Designing a nanobody against Chlamydomonas glutamine synthetase

Our target was the beta-grasp domain of cytosolic glutamine synthetase from Chlamydomonas reinhardtii, the enzyme that makes glutamine from glutamate and ammonia.

Target sequence: GKICAEYVWIGGSMHDVRSKSRTLSTIPTKPEDLPHWNYDGSSTGQAPGHDSEVYLIPRSIFKDPFRGGDNILVMCDCYEPPK

The site spanned several strands and their loops. The target offered hydrophobic side chains such as Val8, Ile10, Met14, Val17, Phe62, Phe66, Met75 and Tyr79, alongside charged ones such as Glu6, Arg59, Asp64 and Asp77. The binder was a nanobody of 121 residues, numbered here sequentially along the chain.

Starting sequence: QVQLVESGGGMVQPGGSLRLSCAASGFTLSLYSMSWVRRAPGKGPEWVSTIYGGDGRTSYADSVKGRFTISRDNAKNTLYLQMNSLKPEDTALYYCARIDGGGGIGKTVHWGQGTQVTVSS

Backbone model:
Amino acid sequence: GKICAEYVWIGGSMHDVRSKSRTLSTIPTKPEDLPHWNYDGSSTGQAPGHDSEVYLIPRSIFKDPFRGGDNILVMCDCYEPPK
Amino acid sequence: QVQLVESGGGMVQPGGSLRLSCAASGFTLSLYSMSWVRRAPGKGPEWVSTIYGGDGRTSYADSVKGRFTISRDNAKNTLYLQMNSLKPEDTALYYCARIDGGGGIGKTVHWGQGTQVTVSS
Repeated sequence: GKICAEYVWIGGSMHDVRSKSRTLSTIPTKPEDLPHWNYDGSSTGQAPGHDSEVYLIPRSIFKDPFRGGDNILVMCDCYEPPK
Repeated sequence: QVQLVESGGGMVQPGGSLRLSCAASGFTLSLYSMSWVRRAPGKGPEWVSTIYGGDGRTSYADSVKGRFTISRDNAKNTLYLQMNSLKPEDTALYYCARIDGGGGIGKTVHWGQGTQVTVSS
């Protein structure tokens, strides 16, 4: 079945910890199996508003003990999209 | 290879104390800024505390100031979080993290697996 993956990252400063969740149709076994994602970097001061997309690159996977089951946490780094 | 392993979590009554440990390997802990981040049930992640690389300056979220103390033992290459006067709202999974270059685009964050703290009667 489907699982919930909560992507977690550090925004514009060390105290700026953020997350958002998505549904996956397969259970990944390694970070490379996970889709890259993005978010609006203007809200964190990491990128200008009109070119504000920031990529979330999965680096590690942990089980989510509160959602349980096969649901996961995905720890991410931030990257600027290629120009 | 960088590894971070948290331990010391458990169940404790309100008003109690716990000390969390984060054993670091693959790098010299005192050269890097290290943080504790927690994630409570049904909530997003929350920054708790940072100890900065080099001089060892510390900072804390308002919700934990005066109750929690971050420290390190450079000889053991281990980060600590002393948690006193614990409250039910401190219930969470606690992670240690190495945040290269203060975070940001193109910077690496290394995370441990987390250790669970439960504060309840």

At the outset, its framework covered much of the hydrophobic surface, while CDR3, the third complementarity-determining loop, ran along target residues Asp77 to Glu80. Nothing here was measured: the structures were predicted, and every binding outcome was inferred from them. Each trial edited the best design so far, which we call the parent sequence.

1. The first trial combined S33Y, G102I and V109Y, and was predicted to bind far worse. In the parent sequence, Ser33 rested against target Met14, Gly102 grazed target Ser13 and Met14, and Val109 lay against target Ile10 with a backbone hydrogen bond to target Asp77. The variant could not be placed reliably. Three larger side chains may have crowded the interface, but none could be blamed individually.

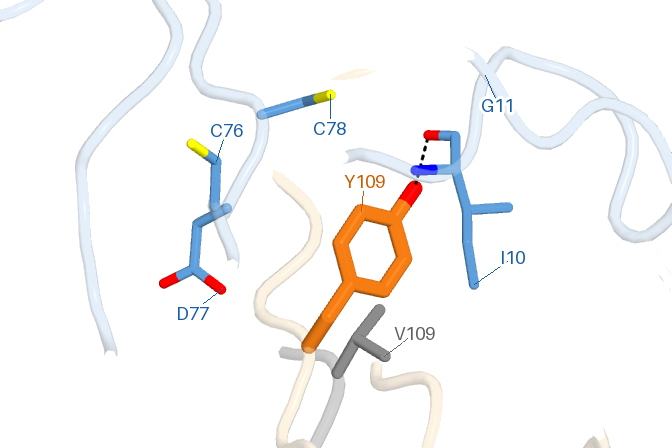
The V109Y edit, with the old side chain in gray, the new one in orange, and target Ile10, Gly11, Cys76, Asp77 and Cys78 in blue. The close-ups each come from a single predicted structure, whose polar contacts are dashed; the text follows the consensus of the predictions, so the two can differ.

2. Together, I99Y, G102T and V109Y were predicted to be harmful. Binder Tyr99 still met target Met14, and Tyr109 kept the valine's contacts, but Thr102 had no lasting partner. Elsewhere, binder Ile105 lost target Gln46, Val54 and Tyr79, while binder Lys107 gained hydrogen bonds to the target backbone. The loop may have shifted at a net cost in packing, and the edits were dropped.

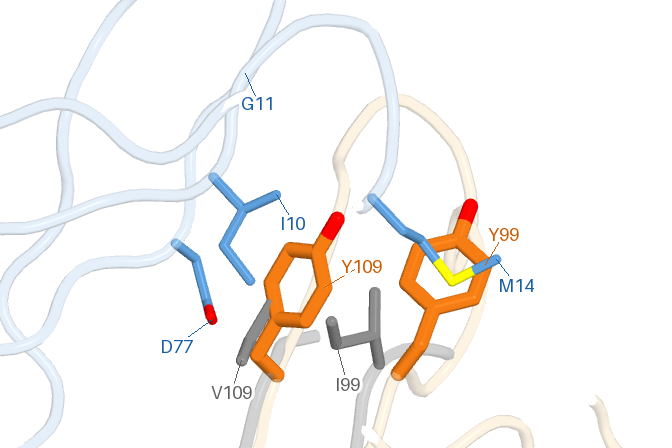
V109Y and I99Y beside target Ile10, Gly11, Met14 and Asp77.

3. With S33L, G104I and V109N, the nanobody was predicted to bind worse. Binder Gly104 had only brushed target Gly11, Gln46 and Cys78, and the variant gave no dependable arrangement to compare. Plausibly the loop needed glycine's flexibility, leucine crowded target Met14, or polar asparagine suited target Ile10 poorly. The parent sequence stayed.

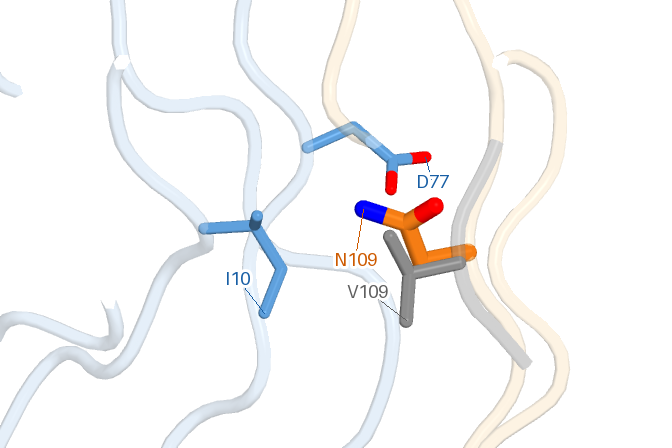
V109N with target Ile10 and Asp77.

4. The pair D55V and V109I was predicted to be harmless, with no gain to carry forward. Binder position 55, in CDR2, had no stable target contact with either residue. Ile109 preserved the packing against target Ile10 and the backbone hydrogen bond to target Asp77, which suggested room for one more carbon but little reward for it.

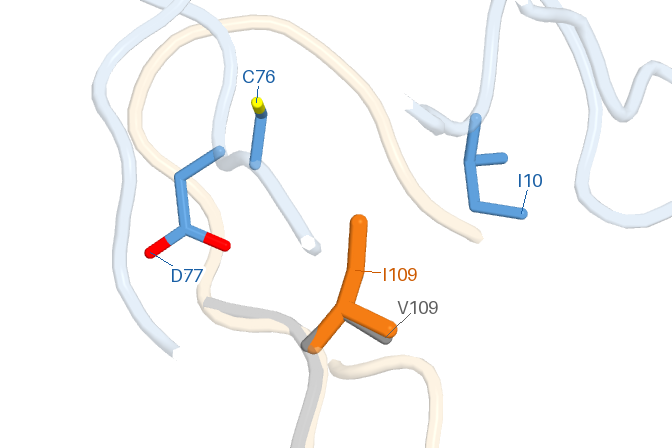
V109I near target Ile10, Cys76 and Asp77.

5. Next came S33M, I105V and V109M, a combination predicted to bind far worse. Binder Ile105 had reached target Gln46, Val54, Tyr79 and Glu80. A shorter valine might have covered less of that surface, and the methionines might have been too long for their sites. Without a trustworthy model of the complex, these remained guesses, and the edits were discarded.

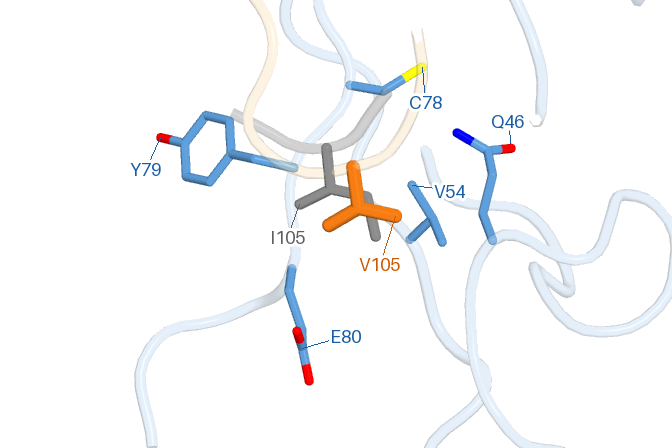
I105V among target Gln46, Val54, Cys78, Tyr79 and Glu80.

6. Introducing T108R and V109K was predicted to be harmful. Binder Thr108 had scarcely reached target Asp77, whereas Arg108 formed a salt bridge with it but also approached the positive target Arg59. Lys109 kept the valine's contacts, while binder Tyr95 lost target Phe62 and binder Trp111 lost target Val8. Repulsion and lost packing may have outweighed the salt bridge, so it was worth looking at a new charge's neighbours as well as its partner.

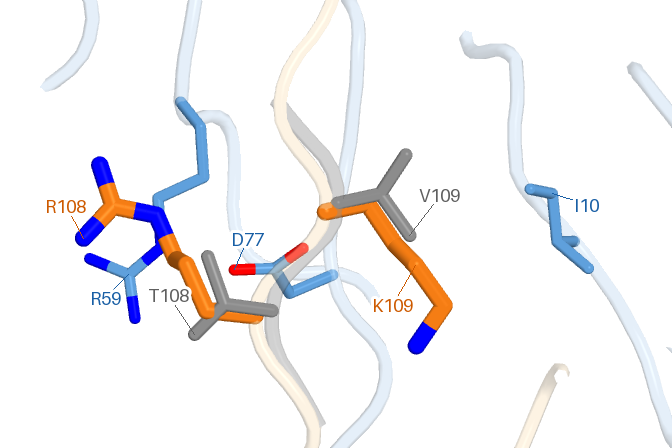
T108R and V109K with target Ile10, Arg59 and Asp77.

7. The single edit G106Y was predicted to bind better. Glycine had offered only a backbone hydrogen bond to target Cys78. Tyrosine packed against target Ile57, Asp77 and Tyr79 and hydrogen-bonded to Arg59 and Asp77. Its binder neighbours also adjusted: Ile105 gave up target Gln46 and Val54 but paired its backbone with Glu80, and Lys107 bonded to the backbones of target Gly11 and Cys78. A ring with a polar tip seemed to suit this partly hydrophobic, partly charged patch, and the variant became the parent sequence.

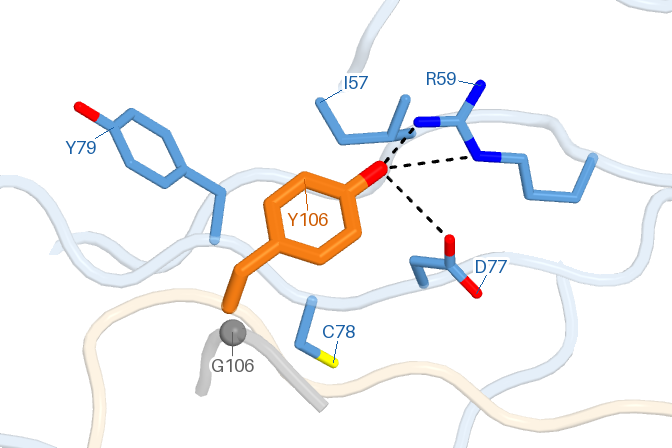
G106Y beside target Ile57, Arg59, Asp77, Cys78 and Tyr79.

8. On that background, I105P and K107L were predicted to leave binding about the same, and were not kept. Both positions retained their backbone hydrogen bonds, to target Glu80 and Cys78 respectively. Pro105 held target Tyr79 but lost Pro82, and Leu107 exchanged lysine's bond to target Gly11 for packing against Ile10. The backbone pairing appeared to matter more than these particular side chains.

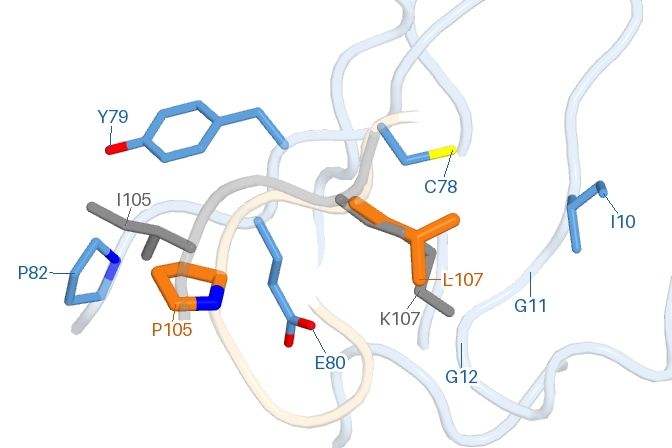
I105P and K107L with target residues including Ile10, Gly11, Cys78, Tyr79, Glu80 and Pro82.

9. The edits S30N and T108H were predicted to be slightly helpful. Binder position 30 made no persistent target contact before or after. Thr108 had by now been resting against target Asp77, and histidine kept that contact, added a hydrogen bond to it and reached target Arg59. Being mostly neutral, histidine may have fitted beside these opposite charges more comfortably than arginine, although its effect was not isolated. Both edits entered the parent sequence.

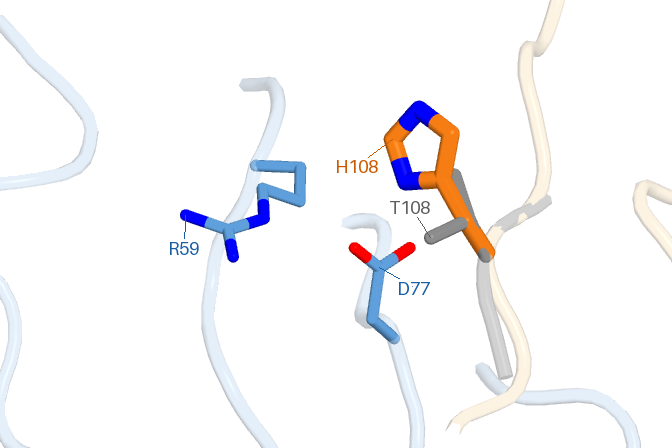
T108H with target Arg59 and Asp77.

10. Tried alone, I105P was predicted to be harmless but brought no advantage. Like isoleucine, proline lay against target Tyr79 and shared a backbone hydrogen bond with target Glu80. A few contacts elsewhere lapsed, including that of binder His108 with target Arg59. The loop apparently accepted the rigid ring, but the parent sequence was unchanged.

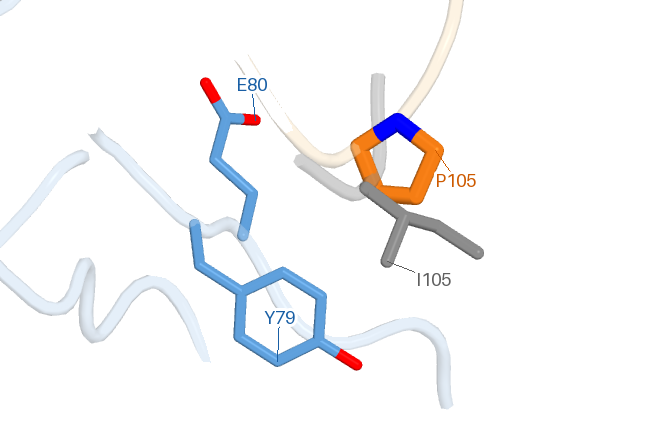
I105P next to target Tyr79 and Glu80.

11. A variant carrying Y52Q, I105P and K107R was predicted to bind slightly better. Binder Tyr52 had packed against target Met14 and hydrogen-bonded to His15, whereas glutamine only skimmed Met14. Pro105 added packing against target Glu80. Arg107 kept lysine's bonds to target Gly11 and Cys78 but lost its contact with Ile10. These changes, mostly losses, did not explain the small gain. All three edits were carried forward.

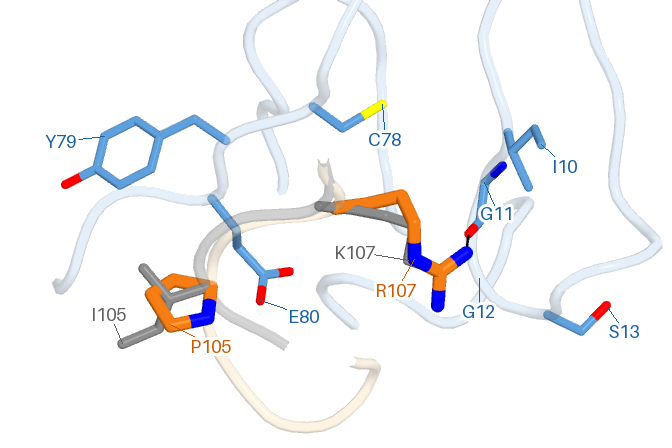
K107R and I105P with target residues including Ile10, Gly11, Cys78, Tyr79 and Glu80.

12. With I99T and R107K, predicted binding hardly moved. The smaller Thr99 only grazed target Ile10 and Met14, where isoleucine had packed. Lys107 bonded to the backbone of target Gly12 instead of Gly11 and stayed paired with Cys78. Close packing at binder position 99 thus seemed dispensable, and the parent sequence stood.

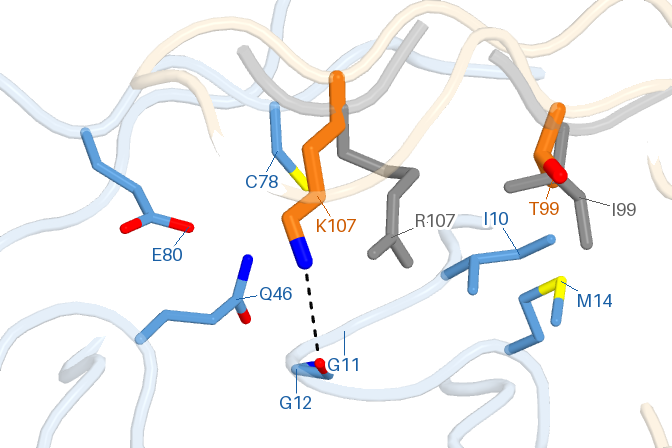
I99T and R107K near target residues including Ile10, Gly11, Gly12, Met14 and Cys78.

13. The combination of S35M, Y106I and H108D was predicted to be very harmful. In the parent sequence, Ser35 lightly touched target Met14, Tyr106 lay against target Tyr79, and His108 hydrogen-bonded to target Asp77. No convincing complex emerged for the variant, which was dropped. An aspartate facing Asp77 could have been repelled, though losing the aromatic ring or crowding Met14 could also have contributed.

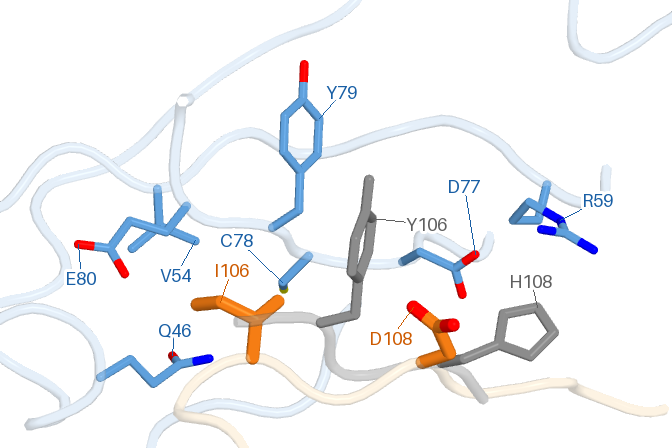
Y106I and H108D with target residues including Arg59, Asp77, Cys78 and Tyr79.

14. Making R107L and H108G together was predicted to be harmless, and neither was adopted. Leu107 lost the bond to target Gly11 but kept the backbone pairing with Cys78, while Gly108 gave up the hydrogen bond and nearly all contact with target Asp77. Histidine's bond therefore looked optional, and its loss alone was unlikely to explain the previous trial.

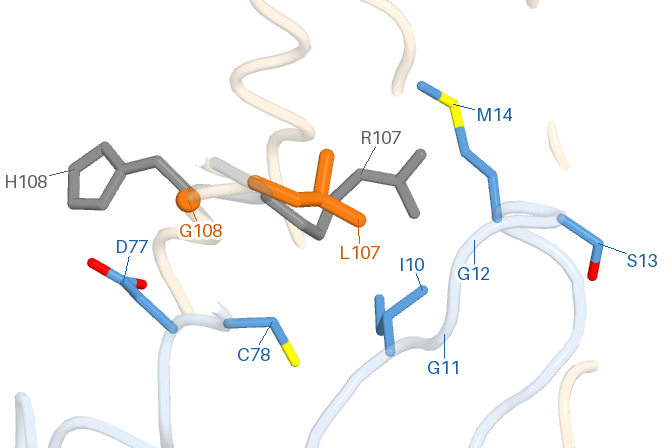
R107L and H108G beside target residues including Ile10, Gly11, Asp77 and Cys78.

15. The nanobody with I99S and R107L was predicted to bind about as well as the parent sequence, which was retained. Ser99 kept target Met14 but lost Ile10, and Leu107 rested against target Gly11 instead of bonding to it, still pairing with Cys78. Binder Ser35, Trp47 and Thr50 gained hydrogen bonds to the backbone of target Met14, perhaps offsetting the losses.

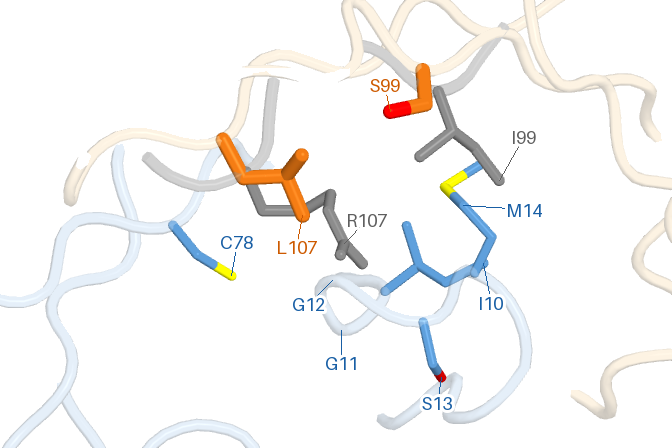
I99S and R107L with target Ile10, Gly11, Gly12, Ser13, Met14 and Cys78.

The best design overall came from trial 11 and carried S30N, Y52Q, I105P, G106Y, K107R and T108H. It was predicted to bind far better than the starting design, with moderate confidence in the modelled interface.

Final sequence: QVQLVESGGGMVQPGGSLRLSCAASGFTLNLYSMSWVRRAPGKGPEWVSTIQGGDGRTSYADSVKGRFTISRDNAKNTLYLQMNSLKPEDTALYYCARIDGGGGPYRHVHWGQGTQVTVSS

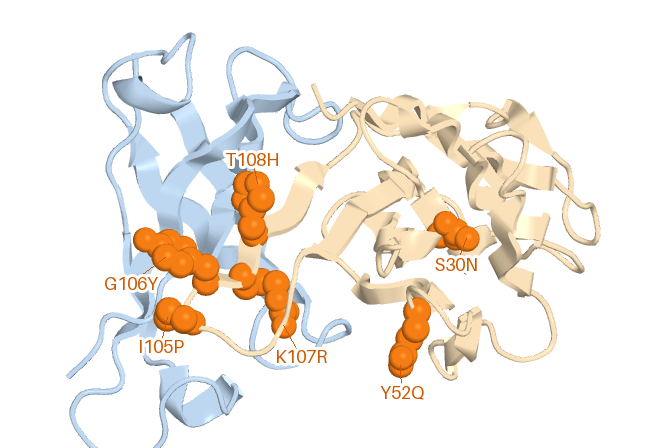
The whole final complex, with the target in pale blue, the binder in pale orange and the side chains that differ from the start as orange spheres.

So what did this target want from a binder? The predictions favored a design built on a broad, mostly hydrophobic framework contact. Binder Val37, Pro45, Tyr95 and Trp111 covered target Val8, Ile10, Val17, Phe62 and Met75, binder Pro41 and Leu93 met target Phe66, and binder Arg39 formed salt bridges with target Glu6 and Asp64. These positions were never edited, so their importance was inferred from contacts alone.

In CDR3, the clearest preference was for tyrosine at 106, the only edit shown to be helpful on its own in the predictions, although only its contact with target Tyr79 persisted in the final model. On either side, the predictions favored backbone pairing with target Glu80 and Cys78, accepting isoleucine or proline at binder position 105 and lysine, arginine or leucine at 107. Histidine at 108 was a mild preference at most, valine or isoleucine at 109 suited target Ile10, and position 99 tolerated small polar residues.

The predictions disfavored combinations that put larger residues at binder positions 33, 35, 102 or 104, a charge of either sign at 108, or anything tried other than valine or isoleucine at 109. Those edits always came in groups, so each was a risk to avoid rather than a proven cause.